Researcher: The target is a peptidyl-prolyl cis-trans isomerase: MEATLHTNLGDIRLELFPEQAPETVSNFVGLATGEKTWTDPRTGEQSNAPLYSGVIFHRVIPNFMIQGGDPLGTGTGGPGYVFDDEIDPSLAFTQPYILAMANAGRRLGKGTNGSQFFITTAATEWLQGKHTIFGQVADDASRQVVDAISAVSTDPHDRPLEDVIIDSVTVAK

The starting design is a 73-residue minibinder: MSREDREEEERMLRSFLNFFRYQLRKLRRYLRMFRNGEMSPEDREFFIRFMRDLFRQFRNFVENFRELIRRRR

The predicted pose of the binder on its target:
Amino acid sequence: MEATLHTNLGDIRLELFPEQAPETVSNFVGLATGEKTWTDPRTGEQSNAPLYSGVIFHRVIPNFMIQGGDPLGTGTGGPGYVFDDEIDPSLAFTQPYILAMANAGRRLGKGTNGSQFFITTAATEWLQGKHTIFGQVADDASRQVVDAISAVSTDPHDRPLEDVIIDSVTVAK
Amino acid sequence: MSREDREEEERMLRSFLNFFRYQLRKLRRYLRMFRNGEMSPEDREFFIRFMRDLFRQFRNFVENFRELIRRRR
């Protein structure tokens, strides 16, 4: 299963891991296509619009990761719900270009996954077991796009000075 | 202790230290902003979130590093 992020800096092809992270992949695809209903934090109302379309990479840290998937574009938003981690011991942060869910840690014994995700640009092994890994960057052309995003100029809060925008997401089986 | 165990330990430490060096530069930037009177209410909110995230990352590192050491026993 593959998803492509069509960004204003190029396409990022992602291989998804539905066998290792079935709920996470279902959530990501459902939000990407609009098949999953979410609560828009801008309006407080339910939506079936493709959540990731028009969403930015709001936090970019060189030699670490690029992070996006917040409909607010601030890091404080999500789809109006959270769900538990899916940690598969066969998946590890030992290489760059790993696709994983952002979270706020565990709360009351449950994970806090929503819509935000990140793509690593370095080994981030201290994250092992703390974030659901649900995919990886599929090819070298896409890795070059991720690296280009990682290299943009940012403000003091790691936000790109010029928005890096996911125009749309396409999903292929 | 095997070579693989030492290499895993070193990789985790090295990757965290690289991340942490960047966070220290960012902390110094926040301190300069505070000293120069350049911290808006929004900048203070970002600083609080930054500190919370930094604490969580440090805790993650300690927990995972302790688990690596424990597995060798």
């Amino acid at each position: 299963m593959e998803a492509t992020l069509h960004t204003n800096l190029g396409d990022i092809r992602l291989e998804l891991f539905p066998e290792q992270a079935p709920e996470t992949v279902s959530n990501f695809v459902g939000l990407a296509t609009g098949e999953k209903t979410w609560t828009d934090p801008r309006t407080g109302e339910q939506s079936n619009a493709p959540l990731y379309s028009g969403v930015i990479f709001h936090r970019v840290i060189p030699n670490f990761m690029i992070q996006g998937g917040d409909p607010l574009g601030t890091g404080t938003g999500g789809p109006g719900y959270v769900f538990d981690d899916e940690i598969d011991p066969s998946l590890a942060f030992t290489q760059p270009y790993i696709l994983a869910m952002a979270n706020a840690g565990r709360r009351l014994g449950k994970g806090t996954n929503g819509s935000q995700f990140f793509i690593t640009t370095a080994a981030t092994e201290w994250l092992q077991g703390k974030h659901t890994i649900f995919g990886q960057v599929a090819d070298d052309a896409s890795r070059q796009v991720v690296d280009a995003i990682s290299a943009v100029s940012t403000d003091p809060h790691d936000r790109p000075l010029e928005d890096v925008i996911i125009d749309s997401v396409t999903v292929a089986k | 202790m095997s070579r693989e165990d030492r290499e895993e330990e070193e990789r985790m430490l090295r990757s965290f230290l690289n991340f942490f060096r960047y966070q220290l530069r960012k902390l110094r930037r926040y301190l300069r902003m505070f000293r120069n009177g350049e911290m808006s209410p929004e900048d203070r909110e970002f600083f609080i979130r930054f500190m919370r995230d930094l604490f969580r990352q440090f805790r993650n590192f300690v927990e995972n590093f302790r688990e690596l050491i424990r597995r060798r026993r």

How does it sit on the target?

Modeller: All structures and binding outcomes here are computed predictions, not measurements. The binder lays two helices across the target. Its M12, S15, F16, F19, Q57 and F61 gather around target W126. Further along, binder Y22 meets target I61 and P62, while binder K26, Y30, D43 and their neighbours engage the target loop containing P156, H157 and D158. Each mutant is compared with the reference, meaning the best design so far.

Researcher: Binder K26, in helix 1, lies against target D158 and forms a salt bridge with it. Does K to S at position 26 tend to improve or spoil binding?

Modeller: It is predicted to do neither, so the reference stays. Serine hardly reaches D158, and binder Y22 loses its hydrogen bond to that aspartate. Binder R29 forms a salt bridge with it instead, which may compensate.

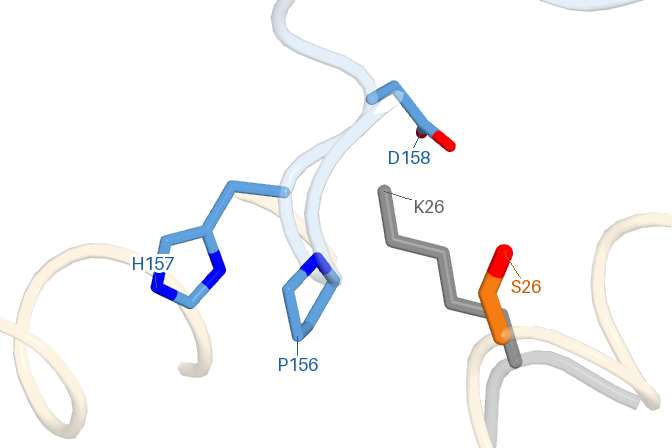
K to S at position 26, with the old side chain gray, the new one orange, and target P156, H157 and D158 blue. Only one of the repeated predictions is pictured each time, with dashes for its possible hydrogen bonds; some don't hold up in repeat predictions, and the text doesn't count them.

Researcher: Binder Q23, in helix 1, only grazes target I61. How does Q to L at position 23 affect recognition?

Modeller: Predicted recognition is essentially the same, and the change is not kept. Leucine finds no lasting contact, and binder Y22 no longer rests on target P62. Position 23 seems to contribute little.

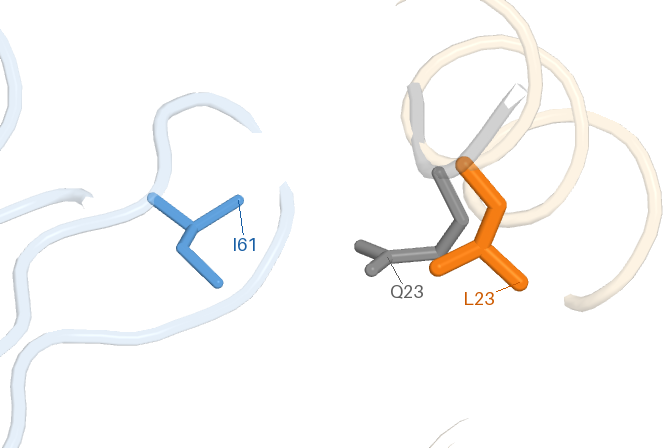
Q to L at position 23, with target I61.

Researcher: Binder D53, in helix 2, forms a salt bridge with target R59. Tell me if D to L at position 53 compromises binding.

Modeller: No, predicted binding is intact, and the reference stands. Leucine lies against R59. Binder S15 gains contact with target A123 and E125, and binder F46 with target P156. Meanwhile binder R29 leaves that proline, and binder Y22 and Y30 lose their hydrogen bonds to the target. The gains and losses may cancel.

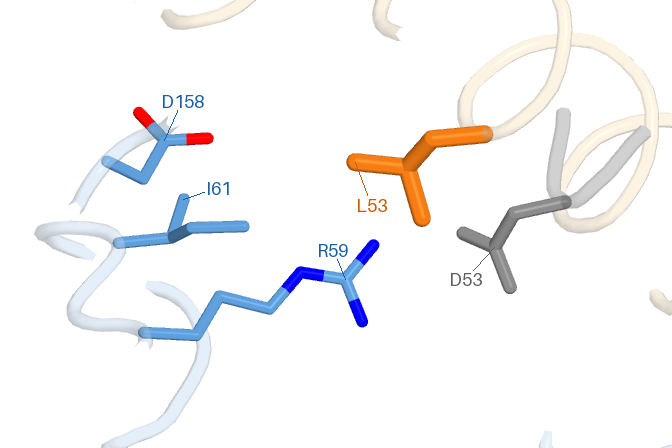
D to L at position 53, with target R59, I61 and D158.

Researcher: Binder R56, in helix 2, hydrogen-bonds to the backbone of target N103 and touches target A104. If R to E at position 56 were the only difference from the reference, would binding remain the same?

Modeller: No, it is predicted to decrease, so arginine stays. Glutamate holds no stable contact. Binder S15 and Y30 gain contacts, but binder Y22, R29 and R49 lose some. An acid cannot donate a hydrogen bond to a backbone carbonyl, which may make it a poor match here.

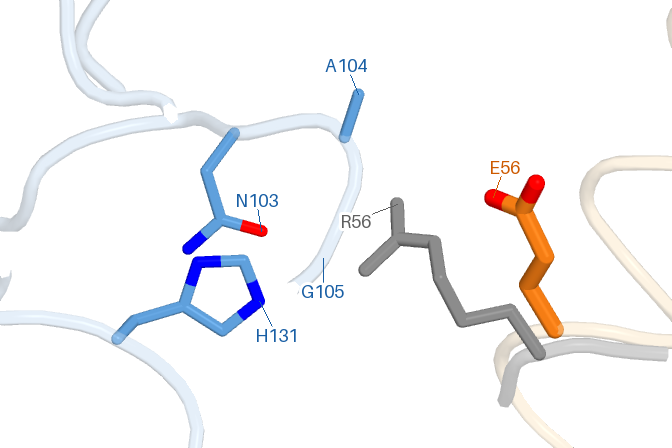
R to E at position 56, with target N103, A104, G105 and H131.

Researcher: Binder Q57, in helix 2, hydrogen-bonds to target W126. Is Q to N at position 57 worth making?

Modeller: Probably, yes. A gain in binding is predicted, and this mutant becomes the reference. Asparagine keeps the hydrogen bond and also nestles against the tryptophan, while the backbone of binder M12 gains a hydrogen bond to target E125. The same amide on a shorter stem may permit a closer fit.

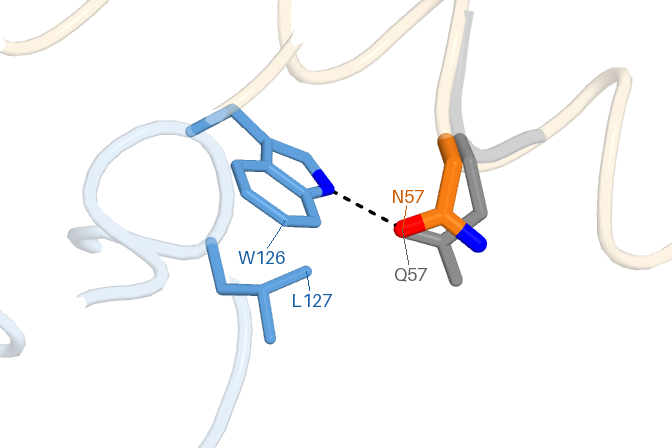
Q to N at position 57, with target W126 and L127.

Researcher: Binder R49, in helix 2, rests on target T76. Does R to Y at position 49 help or harm binding?

Modeller: Neither, by the prediction, so it is set aside. Tyrosine gives up T76 and only brushes target R59, Q67 and G75. The arginine's contact appears dispensable.

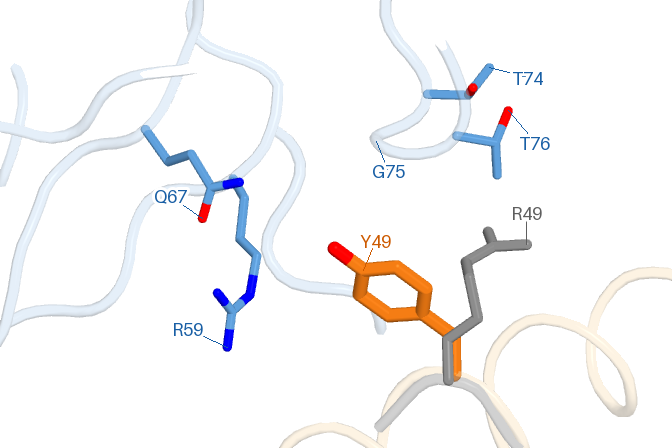
R to Y at position 49, with target R59, Q67, T74, G75 and T76.

Researcher: Binder E8, in helix 1, is just within reach of target E125. What does E to Q at position 8 do to recognition?

Modeller: Modelled recognition looks much the same, and the reference holds. Glutamine is equally marginal, and the backbone of binder M12 loses its bond to target E125. Removing a negative charge near an acid could ease repulsion, but this contact is probably too slight to matter.

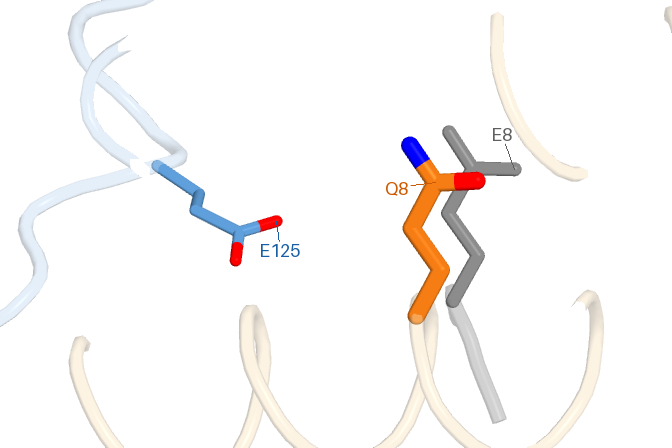
E to Q at position 8, with target E125.

Researcher: Binder F46, in helix 2, leans on target H157. Does F to Y at position 46 compromise binding?

Modeller: No, binding is expected to hold level, and phenylalanine stays. Tyrosine makes the same contact with no new hydrogen bond, suggesting that its hydroxyl adds little.

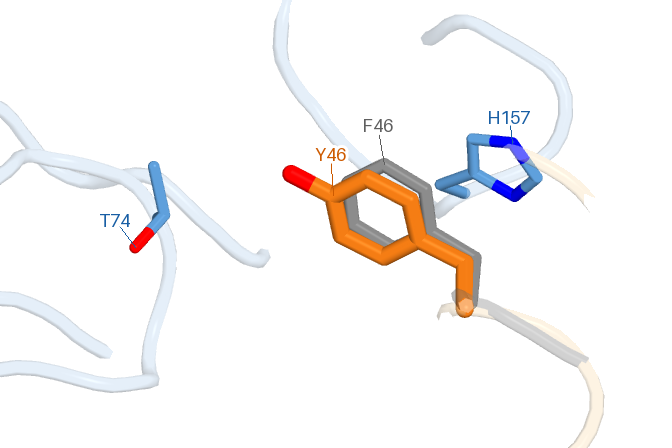
F to Y at position 46, with target T74 and H157.

Researcher: Binder E63, in helix 2, has a salt bridge with target K130. With E to D at position 63 as the only difference, would binding remain the same?

Modeller: Yes, it is predicted to, so the reference is unchanged. Aspartate keeps the bridge and lies against the lysine, and binder N64 gains contact with target Q128. Either acid seems able to supply the charge.

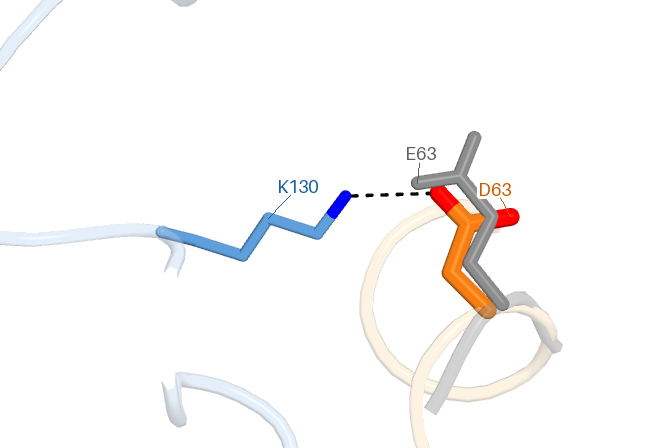
E to D at position 63, with target K130.

Researcher: Binder D43, in helix 2, touches target H157 and hydrogen-bonds to it. Is D to T at position 43 worth it?

Modeller: Not for binding; no difference is expected, and it is not carried forward. Threonine still touches the histidine but loses the hydrogen bond, which suggests that this bond matters little.

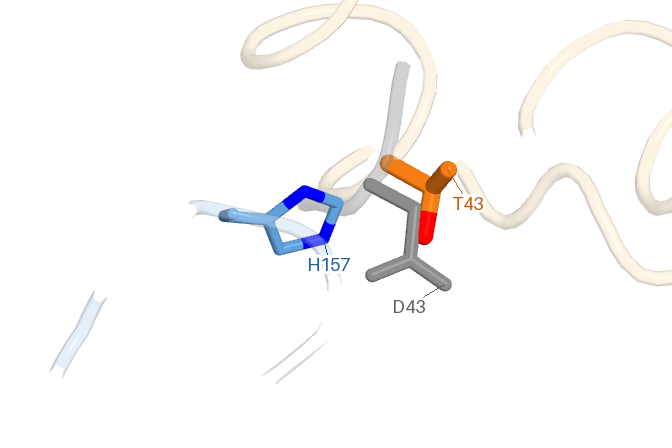
D to T at position 43, with target H157.

Researcher: Binder Y30, in helix 1, also sits against target H157 and hydrogen-bonds to it. Does Y to V at position 30 improve or spoil binding?

Modeller: It is predicted to spoil it, so tyrosine stays. Valine makes no persistent contact with the target, probably because it is too short. The ring and hydroxyl go together, so their contributions cannot be separated.

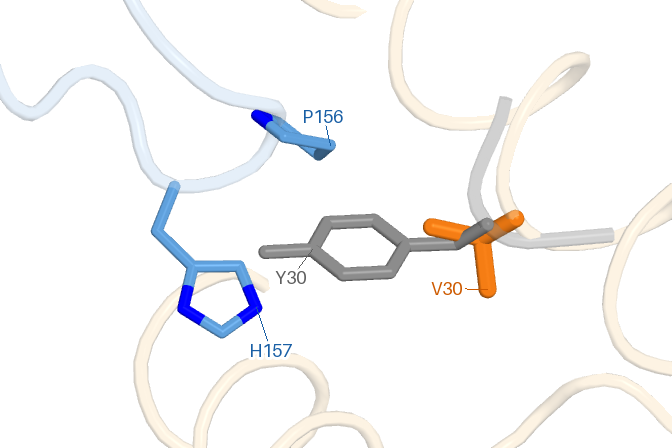
Y to V at position 30, with target P156 and H157.

Researcher: Binder S15, in helix 1, contacts target W126. What is the effect of S to Q at position 15 on recognition?

Modeller: Predicted recognition improves, and this mutant, which also carries N57, is the new reference. Glutamine spreads across target A123, E125 and W126, hydrogen-bonding to both the backbone and side chain of E125. Binder M12 trades its backbone bond for contact with W126, and binder M33 meets target P156, although binder N57 loses its close packing on the tryptophan. The longer polar side chain probably reaches partners that serine cannot.

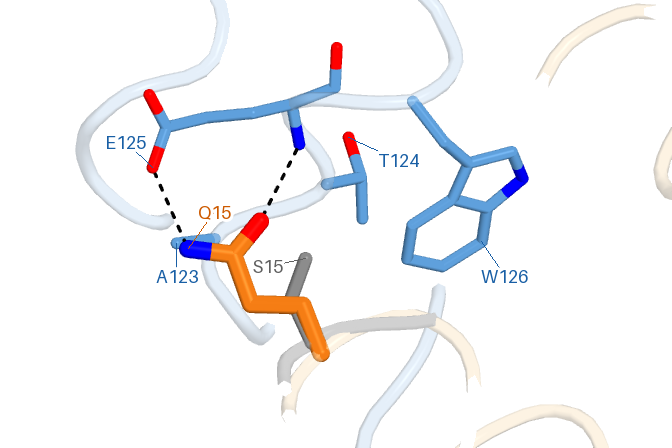
S to Q at position 15, with target A123, T124, E125 and W126.

Researcher: Binder N57 still hydrogen-bonds to target W126 from helix 2. Tell me if N to I at position 57 compromises binding.

Modeller: Yes, predicted binding is compromised, and asparagine stays. Isoleucine presses against the tryptophan, but its side chain cannot hydrogen-bond. Binder Q15 loses contact with W126, binder D53 loses its bridge to target R59, and binder Y22 replaces K26 in packing against target D158. Both amides at position 57 bond to the tryptophan, so this spot seems to need a polar partner, preferably a short one.

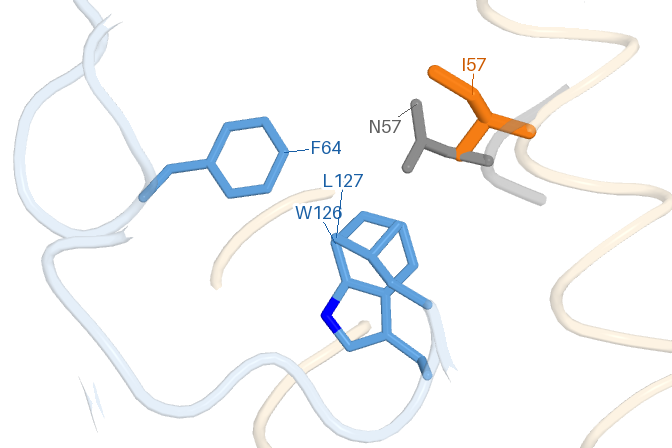
N to I at position 57, with target F64, W126 and L127.

Researcher: In this reference, binder R56 in helix 2 simply rests on target A104. If R to Q at position 56 were the only difference, would binding stay the same?

Modeller: Yes, computed binding is about equal, and the reference keeps arginine. Glutamine hydrogen-bonds to target N103, while binder M33 slips off target P156. A positive charge seems unnecessary here, so glutamate's loss more likely reflects its negative charge or its lack of a hydrogen-bond donor.

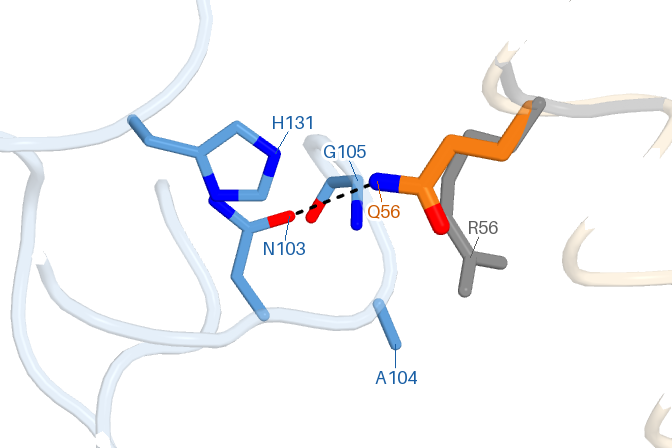
R to Q at position 56, with target N103, A104, G105 and H131.

Researcher: Binder K26, in helix 1, still has its contact and salt bridge with target D158. Is K to Y at position 26 worth making?

Modeller: Probably not; binding is predicted to fall sharply, so lysine stays. Tyrosine touches D158 and hydrogen-bonds to it, while binder Y22 loses its own bond there. Serine also costs that bond and the lysine's bridge, so those losses alone do not explain the fall. The ring's bulk may be responsible, or the absence of a replacement bridge from binder R29.

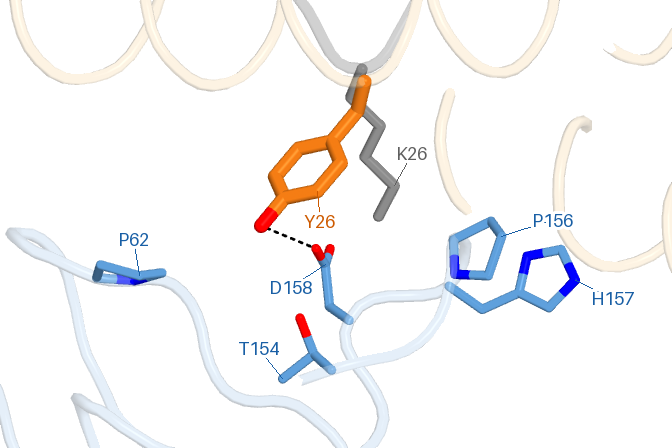
K to Y at position 26, with target P62, T154, P156, H157 and D158.

Researcher: Binder R11, in helix 1, forms a salt bridge with target E125. Does R to G at position 11 tend to improve or spoil binding?

Modeller: It seems to do neither in the prediction, and the change is not kept. Glycine has no stable hold on the target, and binder M33 loses contact with target P156. The bridge may be expendable because binder Q15 also engages E125.

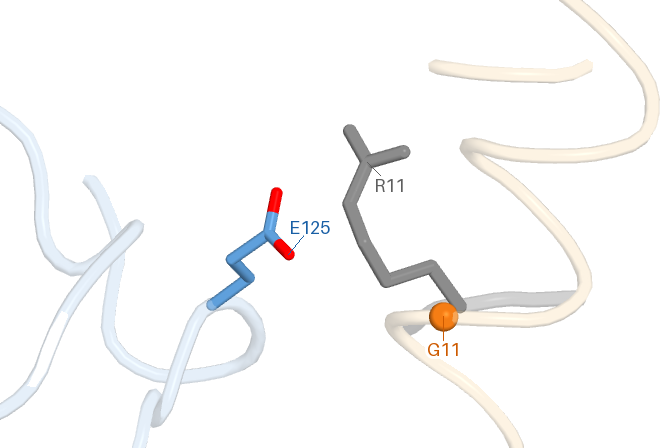
R to G at position 11, with target E125.

Researcher: Which design is best overall?

Modeller: The one combining Q to N at position 57 with S to Q at position 15. It is predicted to bind far better than the start, and its interface is modelled with confidence. Its sequence is: MSREDREEEERMLRQFLNFFRYQLRKLRRYLRMFRNGEMSPEDREFFIRFMRDLFRNFRNFVENFRELIRRRR

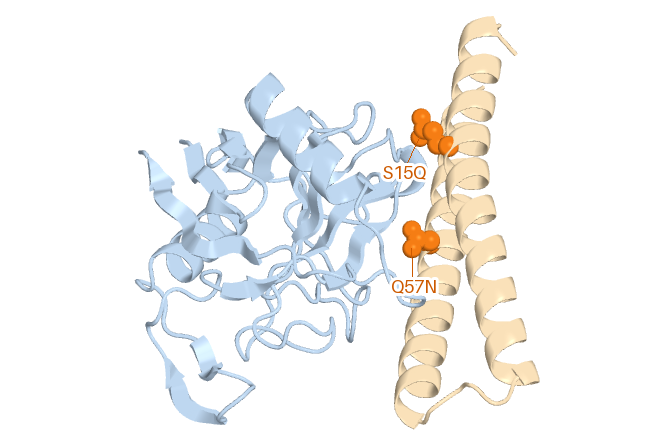
The whole final complex, with the target pale blue, the binder pale orange and the side chains that differ from the start as orange spheres.

Researcher: What does this target want from a binder?

Modeller: The predictions favor a close, hydrogen-bonded fit around target E125 and W126, with glutamine at binder position 15 and the shorter asparagine at 57. Binder M12, F16, F19 and F61 give the tryptophan a hydrophobic surround, though no mutant tests them. At the target's P156 to D158 loop, they favor tyrosine at binder position 30 and lysine at 26, where serine is also tolerated.

Binder positions 8, 11, 23, 43, 46, 49, 53 and 63 each accept the one change tried without a predicted gain, and position 56 takes arginine or glutamine. The predictions argue against an acid at 56, a purely hydrophobic side chain at 57, a short nonpolar one at 30 and, most strongly, a bulky tyrosine at 26.